Q: What surface of the target does this nanobody cover?

A: The target is a DUF3168 domain-containing protein from Bacillota. The nanobody's CDR3 lies along an exposed loop and nearby hydrophobic and acidic side chains, while its framework and CDR2 reach the adjoining strands. Every structure and binding outcome here is computed, with nothing measured.

Q: Here are the chains, each numbered sequentially rather than by an antibody scheme.

Target: MNVRERLIAALAPMGLEVRLQGSIAENEPLPESFLTYFIVDSPDGNSYEDGPLVSYIRIQLVLYSTKMSFLNSLPQQIFVACRNAGFIRDSRGRDLGYEGDHYGWSMNFITTERNF

Starting nanobody: QVQLQESGGGLVQPGGSLRLSCAASGDVSSIRQRGWYRQSPGKQRELVATISNDGTTEHVYSVKGRFTISRENAKNAWYLQMNSLKPEDTGVYYCHAMKGRIRASWGQGTQVTVSS

In silico complex, binder last:
Amino acid sequence: MNVRERLIAALAPMGLEVRLQGSIAENEPLPESFLTYFIVDSPDGNSYEDGPLVSYIRIQLVLYSTKMSFLNSLPQQIFVACRNAGFIRDSRGRDLGYEGDHYGWSMNFITTERNF
Amino acid sequence: QVQLQESGGGLVQPGGSLRLSCAASGDVSSIRQRGWYRQSPGKQRELVATISNDGTTEHVYSVKGRFTISRENAKNAWYLQMNSLKPEDTGVYYCHAMKGRIRASWGQGTQVTVSS
Repeated sequence: MNVRERLIAALAPMGLEVRLQGSIAENEPLPESFLTYFIVDSPDGNSYEDGPLVSYIRIQLVLYSTKMSFLNSLPQQIFVACRNAGFIRDSRGRDLGYEGDHYGWSMNFITTERNF
Repeated sequence: QVQLQESGGGLVQPGGSLRLSCAASGDVSSIRQRGWYRQSPGKQRELVATISNDGTTEHVYSVKGRFTISRENAKNAWYLQMNSLKPEDTGVYYCHAMKGRIRASWGQGTQVTVSS
């Protein structure tokens, strides 16, 4: 299971729509609460000719909601779900403020993926 | 609103090069980040490279050293120079512009096929 699939599976129990960052059109209606993700490869930490290669993958996950009560409770649940799926927290959560009616809370992770 | 149009796709042999162009029109002063994504057959759309307004670039590891994103402010355009192309680079390439953190504009896509 690749990193994207592993992330989406870990988040499924939250019951929130999960979208690739930047996939939402300018006029698209938004759910009350949703998640976006952004996945960027980093340079491999272990790159060797005959062994498995490992990529370090950075993930930015953002919880957007019109309800502040979700922002008080869901980040911890999301962090636990992602940690159980092998995502290591890269930084503390960060307040992004409002965009339109939605308040954003970012959560950054690192994980590894074997290359073939 | 922002409108995006890609050009420069095509068929090329492994090891070859292509240069993709994205022309932006409309409310281009609102764009905060520019990028390229791609979608391979049977896969989800994925990031390839980004360029920020200050000129900072990021490339995913699978294309680092082979692909280069660049920007031409005077023409409201950005580019993806693709060198040392491999069959796994085959897919539809989309230019991408974000005005904030949630909403984005996409081009219609240009096909890149790397085949012998």

What does the binder substitution R103→T do?

A: R103, in CDR3, hydrogen-bonds to the backbone of target A25, E26 and E28 and rests against E26 and L30. The mutant ranks lower. Threonine touches target A25 and E26 but makes none of those bonds, and binder I102 loses contact with target I24. Threonine is probably too short to replace what arginine supplies.

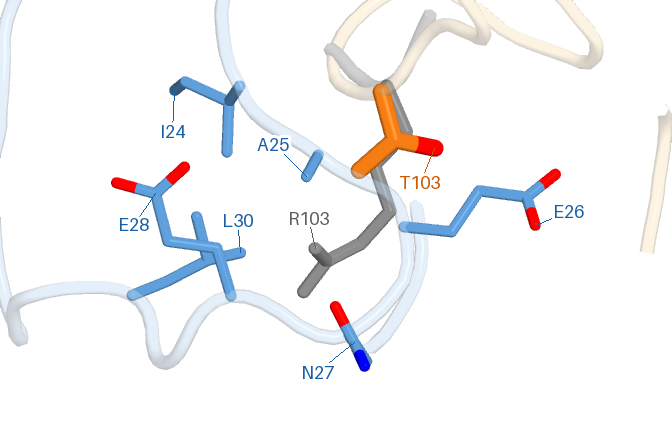
R103→T beside target A25, E26, E28 and L30, with the old side chain gray, the new one orange and target residues blue. The close-ups each come from a single predicted structure, whose polar contacts are dashed; the discussion ignores those that don't recur across predictions.

Q: What about its neighbor, A104→P?

A: A104 touches target G22 and shares a backbone hydrogen bond with target I24. Proline is strongly disfavored by the calculation, and no reliable binding arrangement emerges. Its ring removes the backbone NH and adds bulk, either of which could disrupt the pairing.

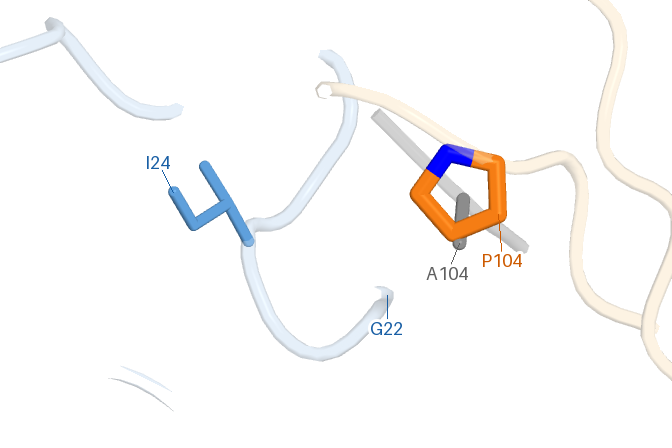
A104→P with target G22 and I24.

Q: And K99→W, also in CDR3?

A: K99 forms a salt bridge with target E26. Predicted affinity decreases. Tryptophan only grazes target E26 and E99. Binder Y37 gains contact with target F38, but binder E58 loses its salt bridge to target R58, and binder M98 leaves target Q21. The bulky ring may shift how the nanobody sits.

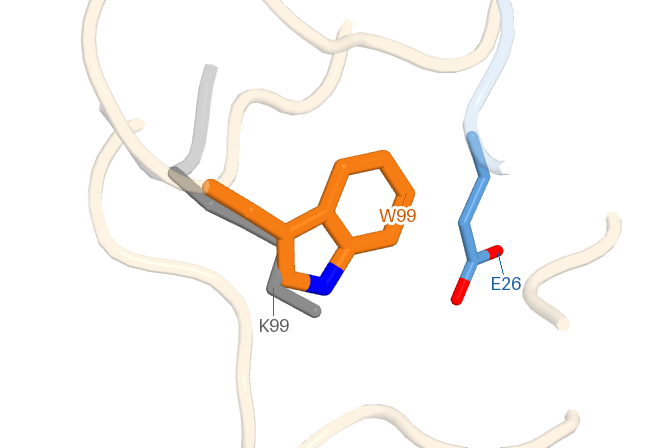
K99→W with target E26.

Q: How do M98→F and S105→H fare together?

A: In CDR3, M98 lies against target Q21 and G22, and S105 hydrogen-bonds to target E26. This mutant ranks far lower and cannot be placed with confidence. The rings may crowd the target loop, but neither can be blamed individually.

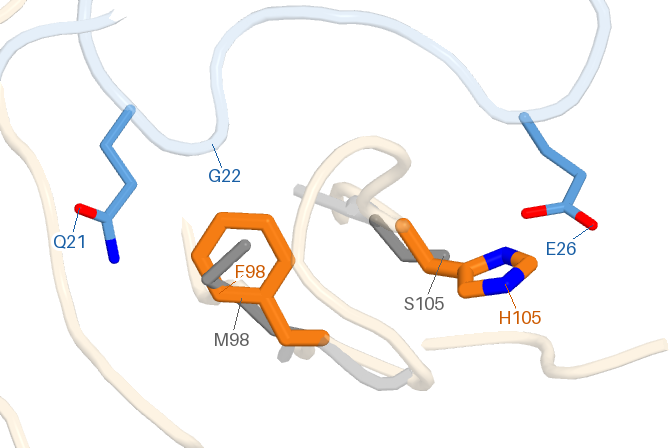
M98→F and S105→H with target Q21, G22 and E26.

Q: What happens with A104→G?

A: This removes the methyl group from the alanine that touches target G22 and pairs with I24. The predicted effect is positive, and the mutant becomes the working design. Glycine makes backbone hydrogen bonds with both residues, probably because the chains can approach more closely. In the framework, Y61 gains a hydrogen bond to target D41 and trades contact with target P43 for P52 and N115.

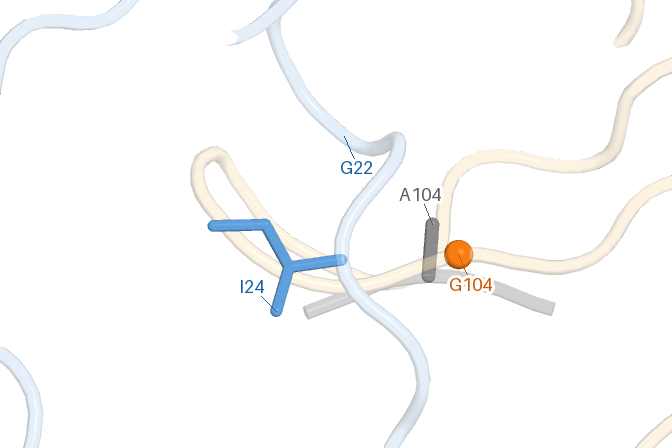
A104→G with target G22 and I24.

Q: From there, what about H96→R with I102→P?

A: Both are in CDR3. H96 hydrogen-bonds to the backbone of target G22. I102 pairs with the backbone of target S23 and I24, and its side chain nestles among I24, L30, F34, Y64 and E99. The pair is predicted to weaken binding greatly, leaving no dependable model of the complex. Proline could break the pairing and arginine could be too long, but their effects are not separated.

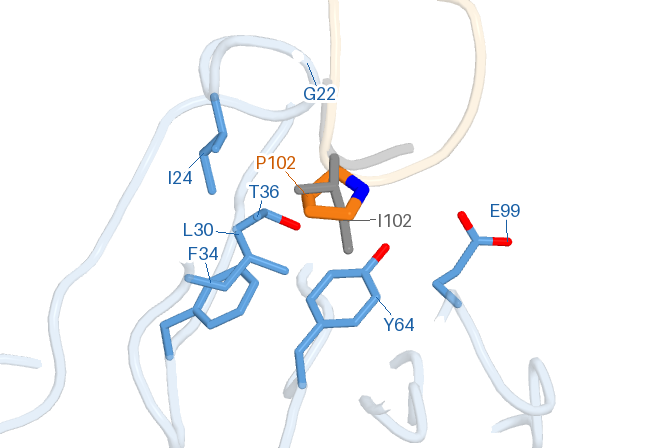
I102→P with target I24, L30, F34, Y64 and E99.

Q: And I102→W with G104→T?

A: I102 occupies that largely hydrophobic patch, while G104 bonds to the backbone of target G22 and I24. The calculation strongly disfavors the combination, and the binder's placement becomes uncertain. Added bulk at either position is a plausible cause.

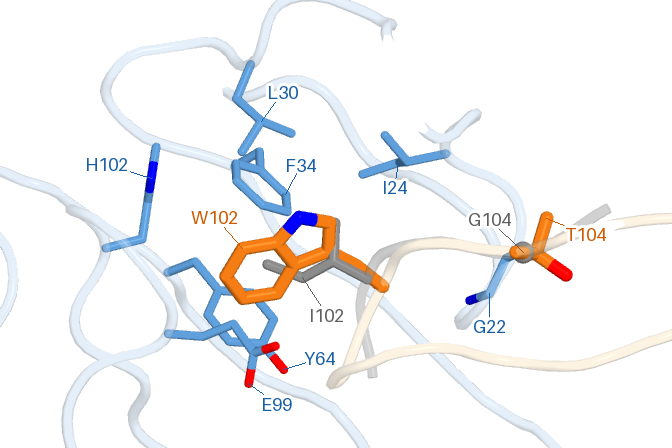
I102→W and G104→T with target G22, I24, L30, F34 and Y64.

Q: What do H59→Y and G100→S do?

A: H59, in CDR2, only brushes target D41, and G100, in CDR3, has marginal contact with target G22 and E99. Predicted affinity increases, so both join the working design. Y59 stays peripheral, S100 hydrogen-bonds to target E99, and binder R103 loses its bond to the backbone of target E26. The serine's new bond is a plausible explanation, although the substitutions come together.

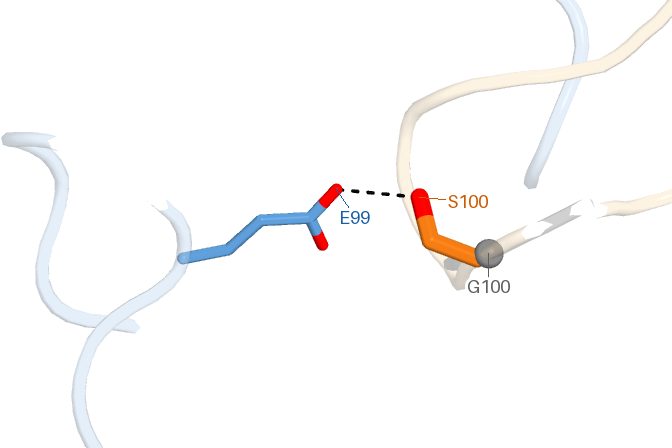
G100→S with target E99.

Q: What about G104→T by itself?

A: Glycine is still paired with target G22 and I24. The predicted effect is strongly negative. Threonine makes hydrogen bonds to the backbone of target G22, I24 and E26, and binder R101 and S105 gain bonds to target E99 and E26, respectively. However, binder R101 and I102 lose their backbone bonds to target G22 and S23, and binder M98 loses contact with G22. The side chain seems to pry apart a pairing that the new bonds cannot replace.

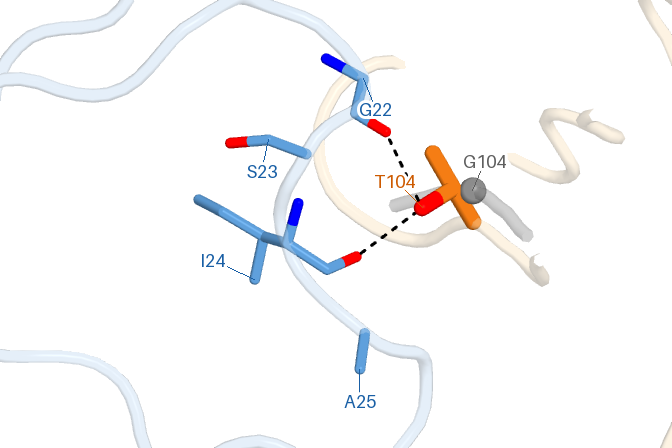
G104→T with target G22, S23, I24 and A25.

Q: How does Y59→R with R103→I compare?

A: Y59 hardly reaches target D41. R103 lies along target I24, A25, E26 and L30 and bonds to the backbone of A25 and E28. The mutant ranks about the same, and neither substitution is kept. R59 remains marginal. I103 retains contact with target I24, A25 and E26 without the hydrogen bonds, and both it and binder I102 lose target L30. Isoleucine's nonpolar surface may compensate better than threonine's did in the starting design.

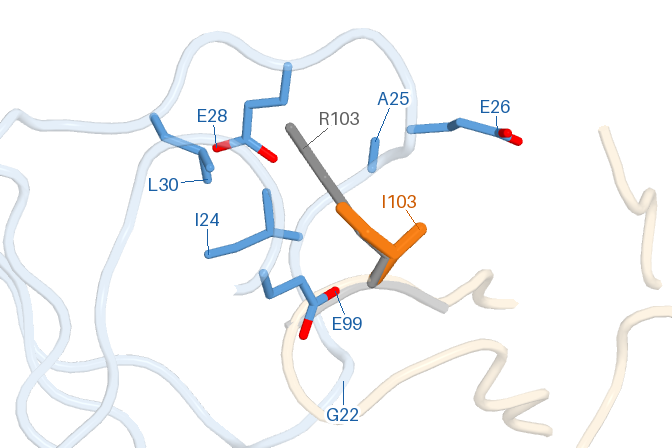
R103→I with target I24, A25, E26, E28 and L30.

Q: And Y59→L?

A: The tyrosine merely skims target D41. Predicted affinity is essentially unchanged, so Y59 stays. Leucine finds no consistent partner, suggesting that this side chain contributes little.

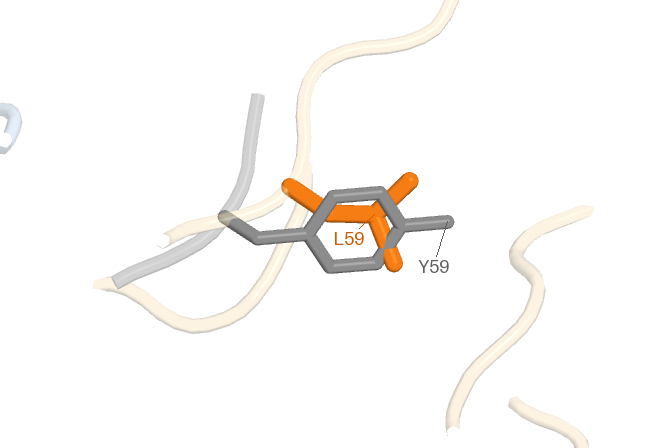
Y59→L, with no target residue close enough to be drawn.

Q: What about R101→D with G104→S?

A: R101, in CDR3, touches target L96 and pairs with the backbone of target G22, while G104 pairs with target G22 and I24. Predicted affinity decreases sharply. D101 makes a backbone hydrogen bond to target E99 but brings like charges together. S104 bonds to target G22 and I24, yet binder M98 again loses G22 and binder I102 its bond to target S23. Repulsion and crowding may both contribute.

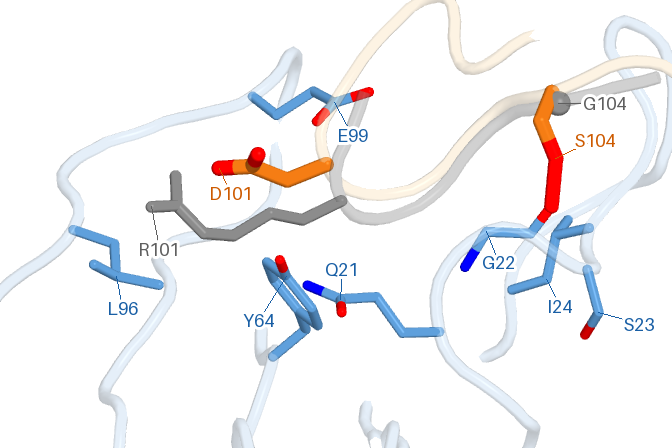
R101→D and G104→S with target G22, S23, I24, L96 and E99.

Q: What does R103→I do alone?

A: Arginine runs along the target loop, bonding to the backbone of A25 and E28. The predicted effect is neutral, and R103 remains. Isoleucine again contacts target I24, A25 and E26, while binder I102 loses target L30 and binder W106 loses a bond to target S23. Nonpolar contact may offset the missing hydrogen bonds.

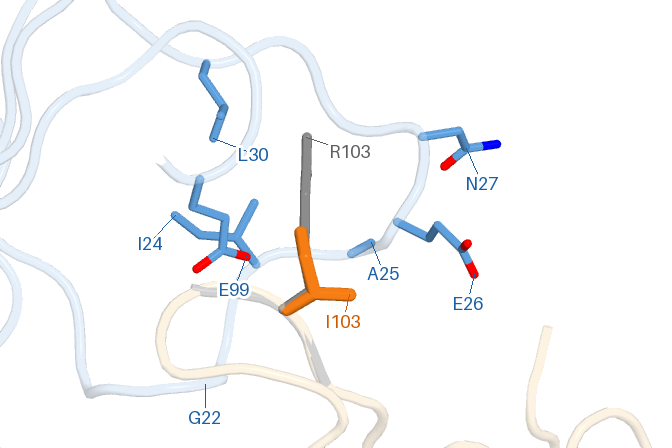
R103→I with target I24, A25, E26 and L30.

Q: And E58→L in CDR2?

A: E58 has a salt bridge to target R58 in the starting model, but in the working design it only grazes that residue and target V40. The substitution is favored by the calculation and is carried forward. Leucine settles against target V40, on a strand, probably replacing a poorly used charge with useful hydrophobic contact.

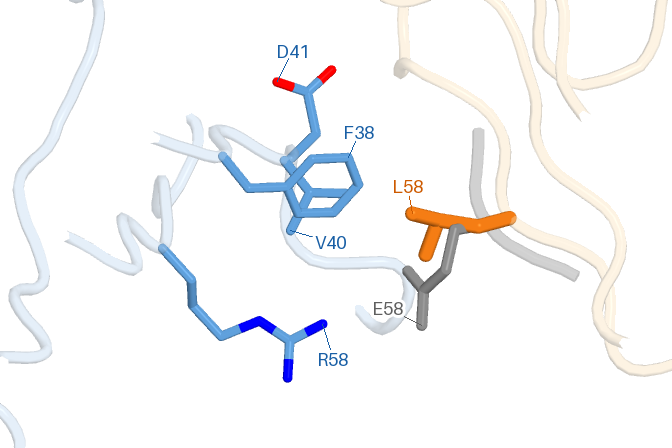
E58→L with target F38, V40, D41 and R58.

Q: How does K99→L fare?

A: K99 both lies against target E26 and forms a salt bridge with it. The ranking hardly moves, and lysine is retained. Leucine keeps the contact without the charge. The salt bridge therefore appears dispensable, and tryptophan's earlier result more likely reflects its shape or size.

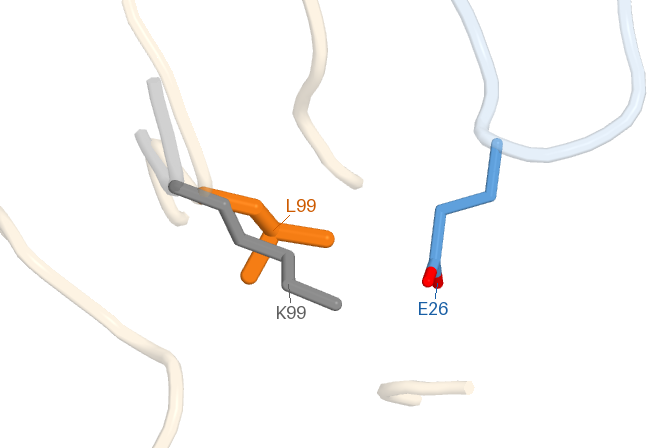
K99→L with target E26.

Q: What about V28→I in CDR1?

A: V28 has no persistent contact with the target. Predicted binding stays about level, so valine remains. Isoleucine has none either, presumably because this position lies outside the interface.

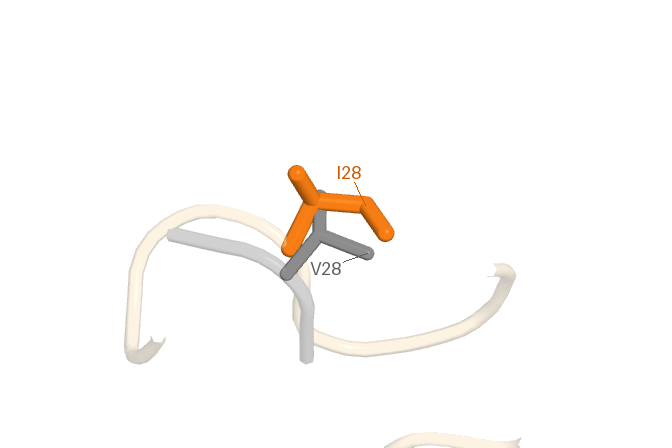
V28→I, with no target residue near enough to be drawn.

Q: Which design ranks highest overall?

A: The one carrying E58→L, H59→Y, G100→S and A104→G. It ranks far higher than the start, and its interface is predicted with confidence.

Its sequence is: QVQLQESGGGLVQPGGSLRLSCAASGDVSSIRQRGWYRQSPGKQRELVATISNDGTTLYVYSVKGRFTISRENAKNAWYLQMNSLKPEDTGVYYCHAMKSRIRGSWGQGTQVTVSS

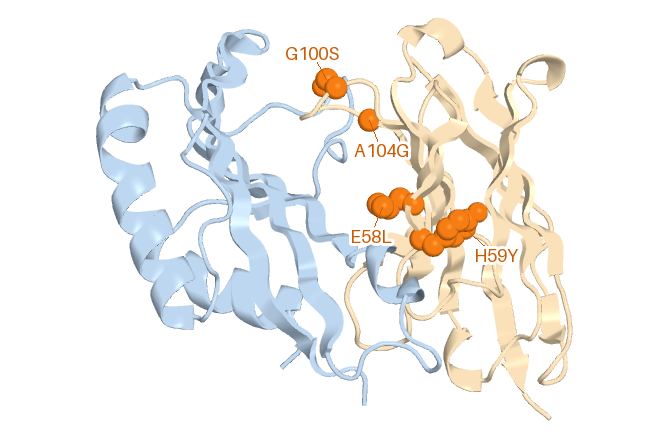
The final complex, with the target pale blue, the binder pale orange and side chains that differ from the start as orange spheres.

Q: So what does this target want from a binder?

A: The predictions favor a CDR3 whose backbone, at positions 101, 102 and 104, pairs closely with target G22 through I24. Glycine is preferred at 104. The favored design puts isoleucine at 102 into the hydrophobic patch and a small hydrogen-bonding side chain at 100 beside target E99, with binder H96, M98 and W106 flanking the target loop. Position 103 accepts arginine or isoleucine, and 99 lysine or leucine.

On the strands, the predictions favor hydrophobic contact: binder L58 meets target V40, alongside framework L47 on target F38 and framework Y37 on target L20. Binder Y61 extends the interface to target D41 and P52, while binder positions 28 and 59 seem indifferent to the substitutions tried.

They disfavor proline or threonine at 104, threonine at 103 and tryptophan at 99. Serine at 104, an acid at 101, proline or tryptophan at 102, and larger residues at 96, 98 or 105 also warrant caution, though these appear only in paired substitutions.